The starting design is a nanobody modelled against the HTH crp-type domain-containing protein of Hadesarchaea archaeon, where it sits across helices and neighbouring loops. The target sequence may represent only one domain. All structures and outcomes here come from computation, not from experiment.

Target: MVQMLKKERVYRELVWLAERKPSVTQRELASACGVSLNLVNSVVRELKRIGAVAVRPMGLAILNPAKILYAWASQRHLEEDLSLRCAINLPVHEIEKNMPGEVVFTAFSGWRLRVGQAPFDYRTVYVYVRPQALPIVSRLFSTLPRARGEANVFVMAVEDPHLFHRSEHQLAPVGQIFVDIYALPTTPTTDGFLRDILEKNPHLRL

Starting design: QVQLVESGGGLVQPGRSLRLSCAASGYTISNSVLAWYRQAPGKQRELVASILPGDITRYADSVKGRFTISRDNGKNTVYLQMNSLKPEDTAVYYCNVGLNKYWGQGTQVTVSS

This is the structural model for those sequences.
Amino acid sequence: MVQMLKKERVYRELVWLAERKPSVTQRELASACGVSLNLVNSVVRELKRIGAVAVRPMGLAILNPAKILYAWASQRHLEEDLSLRCAINLPVHEIEKNMPGEVVFTAFSGWRLRVGQAPFDYRTVYVYVRPQALPIVSRLFSTLPRARGEANVFVMAVEDPHLFHRSEHQLAPVGQIFVDIYALPTTPTTDGFLRDILEKNPHLRL
Amino acid sequence: QVQLVESGGGLVQPGRSLRLSCAASGYTISNSVLAWYRQAPGKQRELVASILPGDITRYADSVKGRFTISRDNGKNTVYLQMNSLKPEDTAVYYCNVGLNKYWGQGTQVTVSS
Repeated sequence: MVQMLKKERVYRELVWLAERKPSVTQRELASACGVSLNLVNSVVRELKRIGAVAVRPMGLAILNPAKILYAWASQRHLEEDLSLRCAINLPVHEIEKNMPGEVVFTAFSGWRLRVGQAPFDYRTVYVYVRPQALPIVSRLFSTLPRARGEANVFVMAVEDPHLFHRSEHQLAPVGQIFVDIYALPTTPTTDGFLRDILEKNPHLRL
Repeated sequence: QVQLVESGGGLVQPGRSLRLSCAASGYTISNSVLAWYRQAPGKQRELVASILPGDITRYADSVKGRFTISRDNGKNTVYLQMNSLKPEDTAVYYCNVGLNKYWGQGTQVTVSS
């Protein structure tokens, strides 16, 4: 079972808080992320160095959410979280409809389902599940028409309670969607999605 | 100005049905995440059902098989069909649009003999 880095929870929480809370303490971050205070301190030190946050008497101030997002993106290794890949012979929208309630959509599907439109056609589906739900998804795939060739469905089974807590309506938070697309090979499709995300979330622009 | 107006609540006996409606104005629902939440006295608001673009639906375990969320894009309205109602379904039901962006005022559903 592949596990997402615990420091990604700290980046995820800070990006999530950027429009929601004027400040947060390092103890509050550690609690919200389910990680050690030492880990939070290490990430905060890194982000302070680049001017993304400032340490104030009332807690951290988030000065530049975009710098947090790109610091996170540079460390995102989506391929290391893959637990299952499959070639399903269905249109992407039908693949999405067949997913069980245990999945969280990210990347292209996560963005399209969040905003209702895609800036480009896409052919791959990326979902998160809790590890205990992986057999449910695997059984589902065995009932669907298979294709020969390259996988078009990718499942990440992750021990990250924070990710699922911050996911609403089976959709990953915007920051997660961004960094997951950023981790994919550069194409007009990835660039188009990343541009559309930033256009609709201007607080995340440099 | 966005407005969400819920209707269709009331007092019903256990085992009966109700259909809730939420009419939106100032916001087009066709490409939005739509949801129904409920809040019983003294409890936290909880998700009951959601419908995503592409008509992907999800339900709380407590209502699965009994409730159905749907939408009519032409009427800009989202619905909750509630069958086989139980006393524990008693709550104020809220319409939600845009991933918690807009909320209706709520409609009371009371299931009691």

Numbering is sequential along each chain and follows no antibody scheme. The binder's V33, Y37, L47 and L99 gather around the target's H169, while CDR2 lies against the target's E96, K97 and L113. Each design mutates the template, meaning the best binder so far, and is compared with it.

The first design changes P to V at position 53, where the CDR2 proline rests against the target's L113 and G116. The predicted outcome is a loss of affinity. No reliable pose emerges, perhaps because branched valine fits this turn poorly.

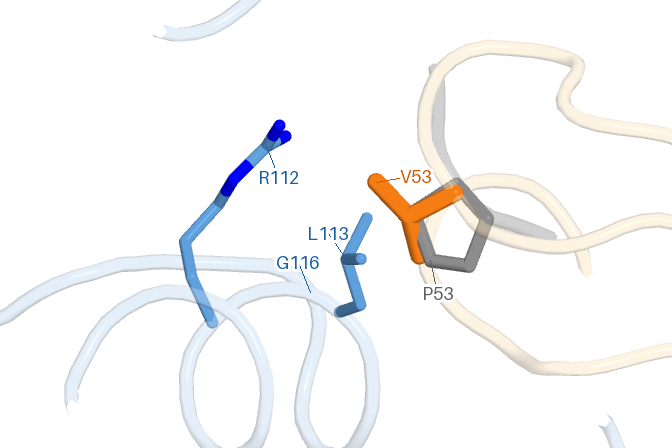
P to V at position 53 near target R112, L113 and G116, with the old side chain gray, the new one orange and target residues blue. Throughout, dashed lines are the polar contacts of just the one model drawn; some don't hold up in repeat predictions, and the text doesn't count them.

The next design pairs A to T at position 35 with L to M at position 52. The CDR1 alanine grazes the target's H169, and the CDR2 leucine contacts its L113 and L171. Predicted affinity stands below that of the template. The binder's placement becomes uncertain, and either threonine's bulk or methionine's flexibility could be responsible.

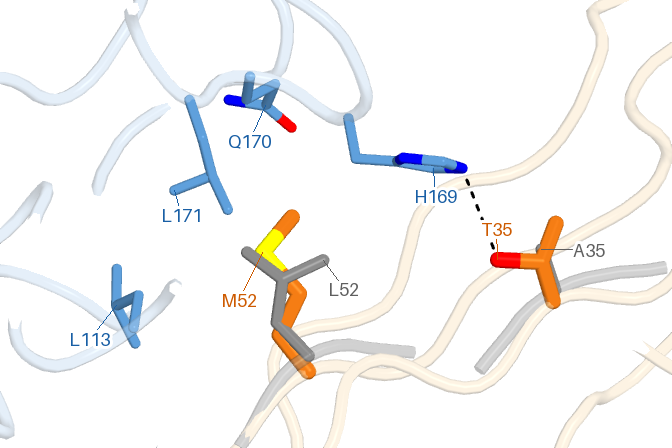
L to M at position 52 and A to T at position 35, with target L113, H169, Q170 and L171.

Another design changes only that alanine beside the target's H169, A to L at position 35. Owing to this mutation, the modelled complex weakens greatly and has no dependable pose. Both replacements are larger than alanine, suggesting that there is little room here.

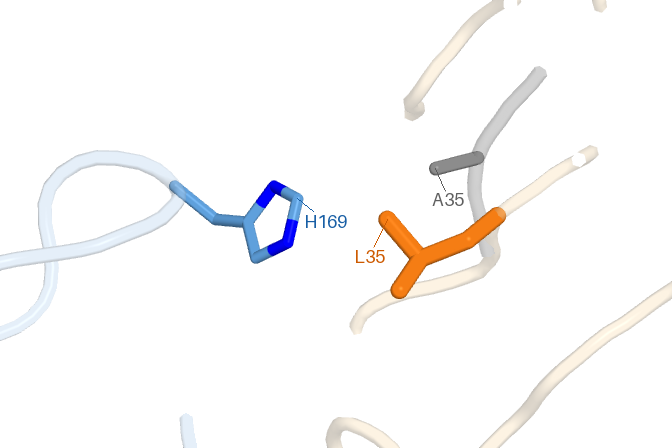
A to L at position 35, with target H169.

In CDR3, L to H at position 99 replaces a leucine lying against the target's R114, H169 and L171. With this mutation, predicted binding stays about the same. Histidine still meets R114 and H169 and hydrogen-bonds to R114, but loses L171. The polar gain may offset the hydrophobic loss, and the template is kept.

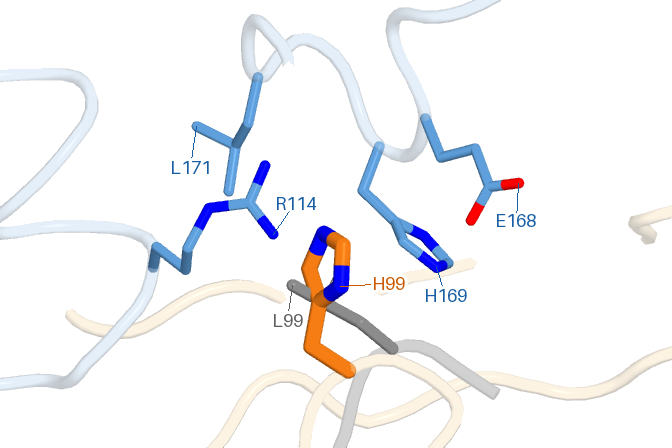
L to H at position 99, with target R114, E168, H169 and L171.

The mutation R to E at position 58 reverses the charge of a CDR2 residue touching the target's G101 and Q170. A large loss of affinity is predicted, with no trustworthy pose. Glutamate is shorter and cannot donate hydrogen bonds, so it probably cannot engage this surface as arginine does.

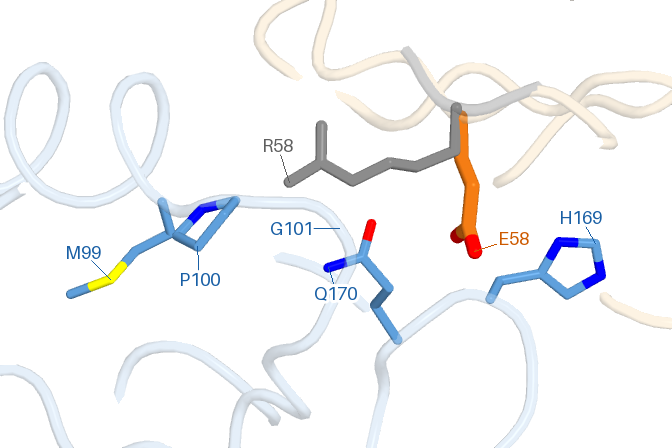
R to E at position 58, laid onto the earlier pose, with target M99, P100, G101, H169 and Q170.

Next, S to N at position 50 accompanies P to W at position 53. The CDR2 serine skims the target's H169, while the proline meets its L113 and G116. Predicted affinity falls far below the template's, and the pose is unresolved. Tryptophan may crowd the target helix, although asparagine could contribute.

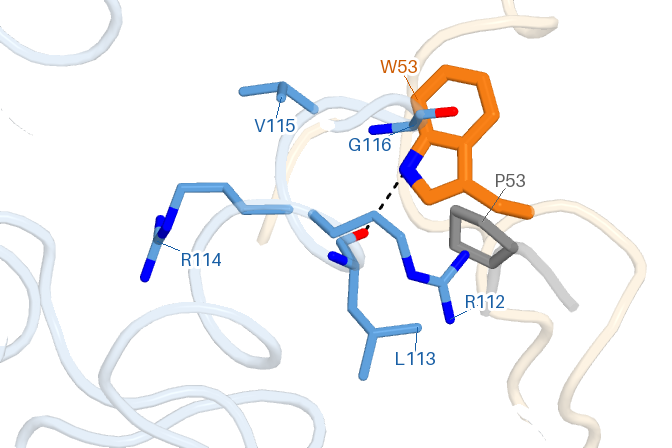
P to W at position 53, with target R112 through G116.

The same S to N at position 50, beside the target's H169, now joins L to N at position 52, replacing the leucine against its L113 and L171. The modelled complex weakens. The binder adopts a different pose, with N50 brushing the target's M1 and V2 and N52 hydrogen-bonding to the backbone of its E79 and L82. The polar pair may suit the original hydrophobic patch poorly.

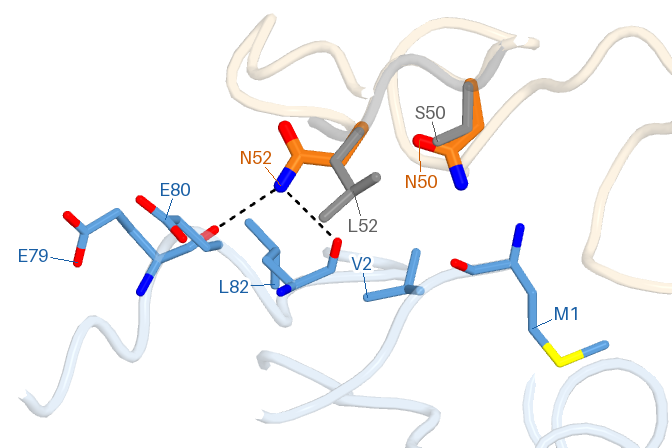
L to N at position 52 and S to N at position 50, with the old binder laid onto the new pose near target M1, V2, E79, E80 and L82.

A further design combines P to K at position 53 with L to F at position 99. The proline touches the target's L113 and G116, and the leucine its R114, H169 and L171. Predicted binding drops sharply, and no convincing pose remains. Both side chains grow, and this design alone cannot separate their effects.

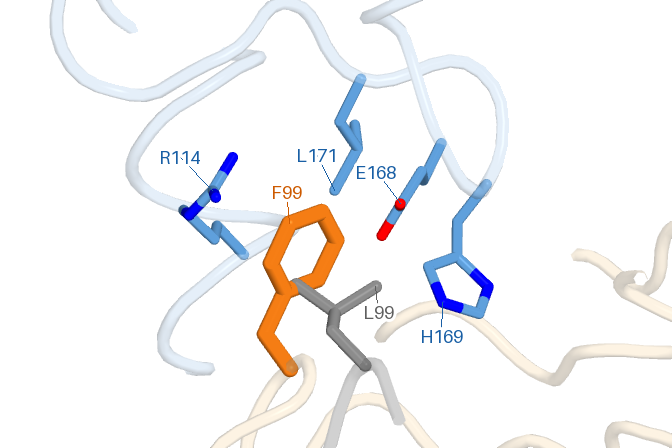
L to F at position 99, with target R114, E168, H169 and L171.

In CDR2, I to D at position 56 replaces an isoleucine nestled against the target's E96, K97 and L113. The prediction is a large loss of affinity, without a settled pose. Aspartate probably forfeits packing against L113 and the hydrocarbon stems of the charged residues, and may also repel E96.

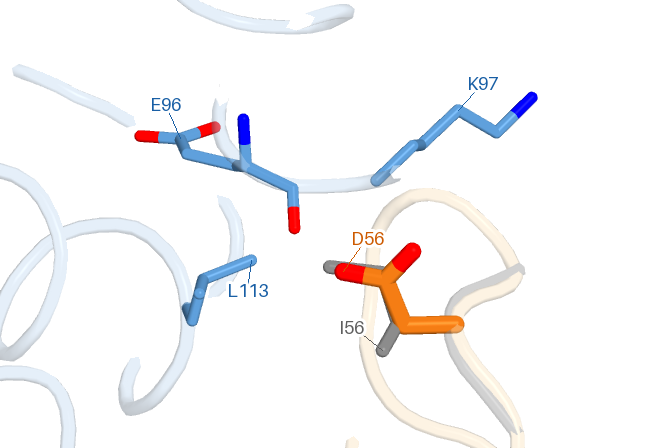
I to D at position 56, laid onto the earlier pose, with target E96, K97 and L113.

The following design makes P to E at position 53 and G to R at position 54. The proline lies on the target's L113 and G116, and the glycine just reaches its K97. Expected affinity stands far below that of the template. No pose is well supported, plausibly because long charged side chains overfill a close-fitting turn.

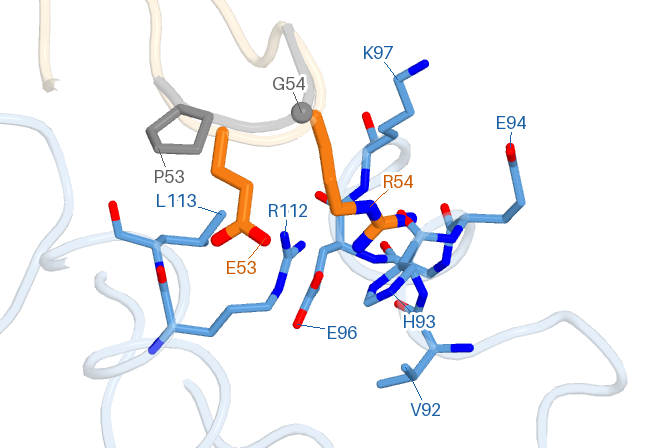
P to E at position 53 and G to R at position 54, laid onto the earlier pose, with target V92 through K97, R112 and L113.

The pair I to G at position 56 and R to K at position 58 alters the residues facing the target's E96, K97 and L113 and its G101 and Q170, respectively. Owing to these mutations, the modelled complex weakens greatly, leaving the placement unclear. Glycine removes a packing surface, while lysine keeps the charge without arginine's broad hydrogen-bonding head, and either could matter.

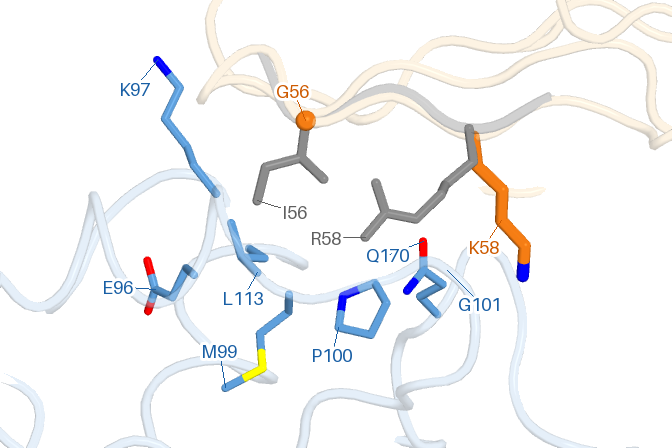
I to G at position 56 and R to K at position 58, laid onto the earlier pose, with target E96, K97, M99, P100, G101, L113 and Q170.

In CDR1, I to V at position 29 trims a residue with no consistent target contact. Predicted binding goes up, and this design becomes the template. Valine makes no lasting contact either, and the binder's L52 loses the target's L171, so the contacts do not explain the gain.

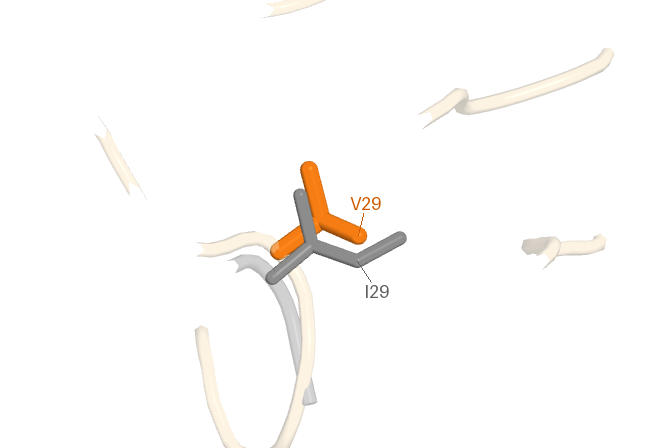
I to V at position 29, with no target residue near enough to be drawn.

With V29 carried forward, L to M at position 52 is paired with G to S at position 54. The leucine now rests on the target's L113, and the glycine grazes its K97. A large loss of affinity is predicted, and the pose is indeterminate. Serine may restrict a turn that needs glycine, though methionine is also a suspect.

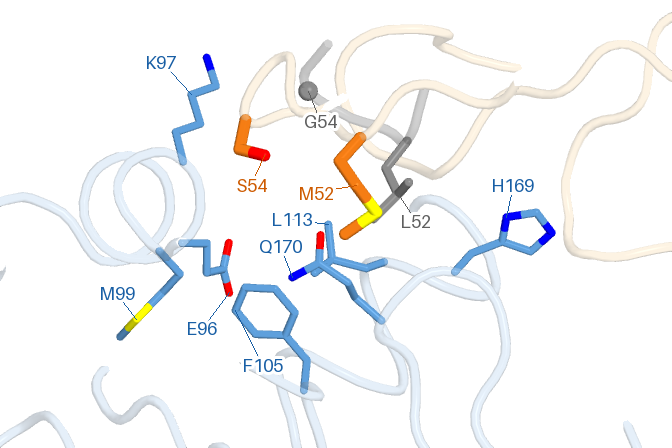
L to M at position 52 and G to S at position 54, with target E96, K97, M99, F105, L113, H169 and Q170.

Next come N to S at position 31 and R to Y at position 58. The CDR1 asparagine contacts the target's G116, while the arginine in this template hydrogen-bonds to the target's Q170 and M99 backbone. Predicted affinity stands below the template's. Serine only brushes V115 and G116, and tyrosine leans on Q170 without those hydrogen bonds. Their loss may outweigh the contacts that the binder's L47 and L52 gain with the target's H169 and L171, respectively.

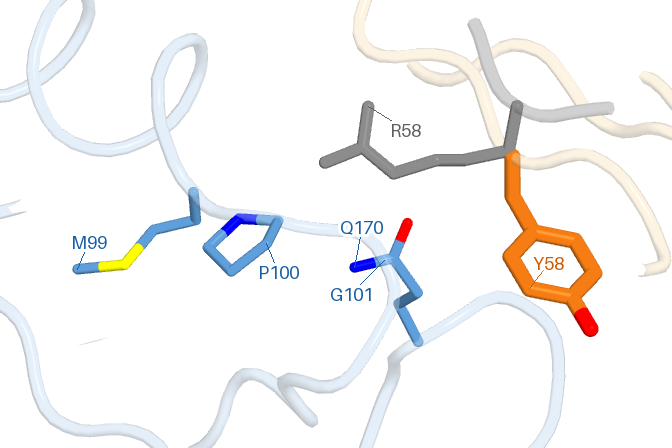
R to Y at position 58, with target M99, P100, G101 and Q170.

The mutation I to V at position 56 takes one carbon from the side chain against the target's E96, K97 and L113. The modelled complex weakens greatly and lacks a credible pose. Since valine is also hydrophobic and branched, the site appears to need isoleucine's full reach.

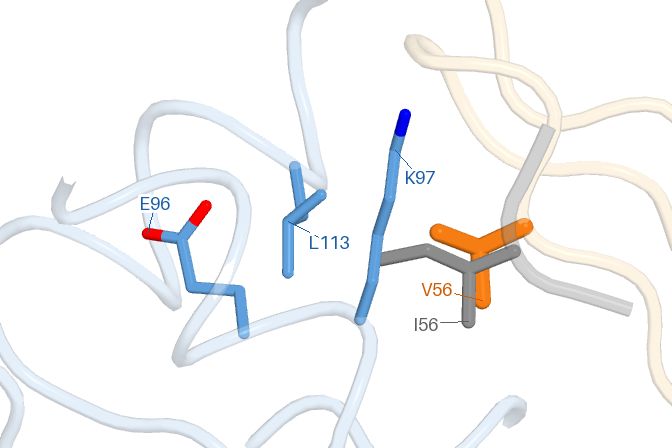
I to V at position 56, with target E96, K97 and L113.

Another design joins P to G at position 53 with L to F at position 99. The proline contacts the target's L113 and G116, and the leucine its R114 and H169. Predicted binding rises, making this the template. G53 forms a backbone-to-backbone hydrogen bond with the target's L113, and F99 spreads across its R114, E168, H169 and L171. The binder's L47 and L52 gain contact with H169, while Y37 loses its hydrogen bond there. Glycine has the backbone NH that proline lacks, and no side chain to impede a close approach. Neither mutation is tested alone, but F99 also accompanied K53, which implicates lysine in that earlier loss.

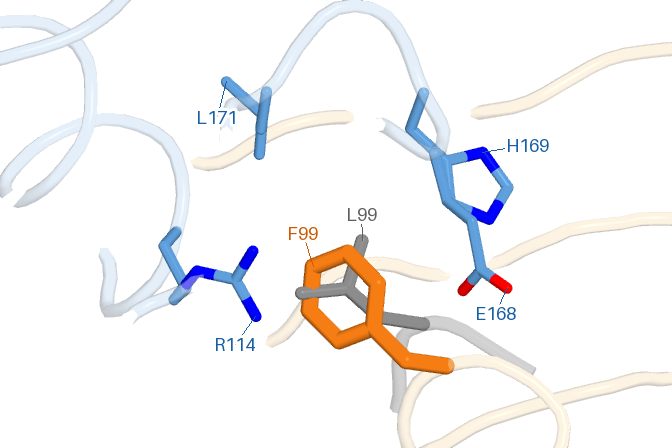
L to F at position 99, with target R114, E168, H169 and L171.

On this template, G to F at position 54 accompanies R to S at position 58. The glycine skims the target's K97 and R112, and the arginine bonds to its Q170 and M99 backbone. The predicted outcome is a large loss of affinity, with no stable placement. Phenylalanine may crowd the turn, and serine is probably too short to reach arginine's partners.

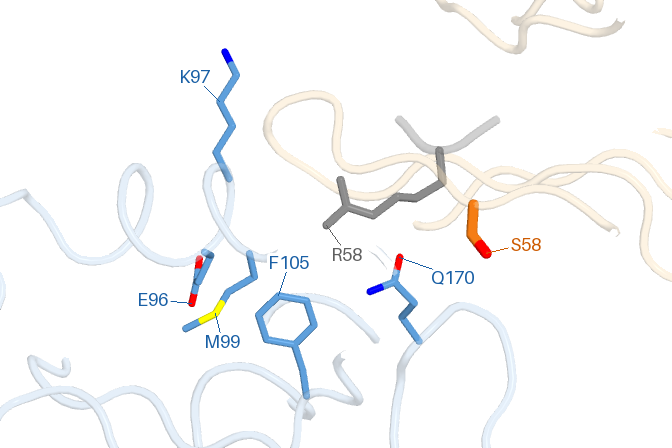
R to S at position 58, with target E96, K97, M99, F105 and Q170.

The mutation N to S at position 31 returns alongside N to D at position 100. N31 lightly touches the target's V115 and G116, while N100, in CDR3, hydrogen-bonds to its E168. Predicted affinity stands above the template's, and both mutations are kept. S31 merely brushes the target's R114, V115 and G116, whereas D100 forms a salt bridge with its R20. That charge pairing is the likelier cause, although it is not isolated.

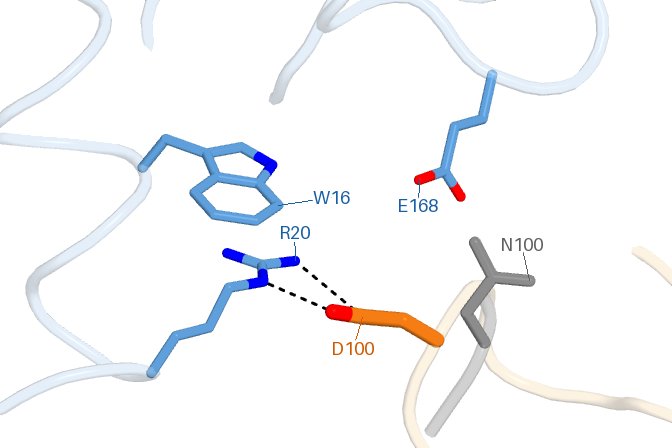
N to D at position 100, with target W16, R20 and E168.

This design, carrying V29, S31, G53, F99 and D100, is the best overall. Its predicted binding far exceeds that of the start, with moderate confidence in the interface.

Final design: QVQLVESGGGLVQPGRSLRLSCAASGYTVSSSVLAWYRQAPGKQRELVASILGGDITRYADSVKGRFTISRDNGKNTVYLQMNSLKPEDTAVYYCNVGFDKYWGQGTQVTVSS

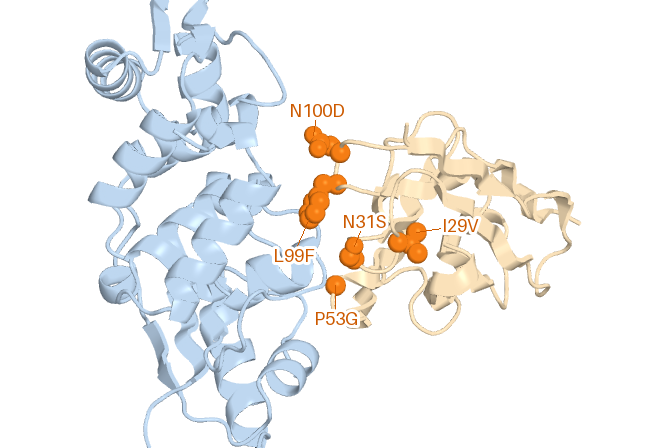
The final complex, with the target pale blue, the binder pale orange and side chains that differ from the start as orange spheres.

The predictions favor a binder that surrounds the target's H169 with mostly hydrophobic side chains, here V33, Y37, L47, L52 and F99, together with the small S50. In CDR2 they favor glycine at position 53 to bond with the target's L113 backbone, isoleucine at 56 to fill the space beside its E96, K97 and L113, and arginine at 58 to reach its M99 backbone and Q170. In CDR3, the binder's D100 and K101 complement the target's R20 and E19 with opposite charges. V29 is favored for reasons the contacts leave open. The predictions argue against enlarging the binder's A35, placing side chains in its turn at 53 and 54, shortening I56 or replacing R58. Changes to S50 and L52 also look unfavorable, although these, like those to G54, are tested only in combination.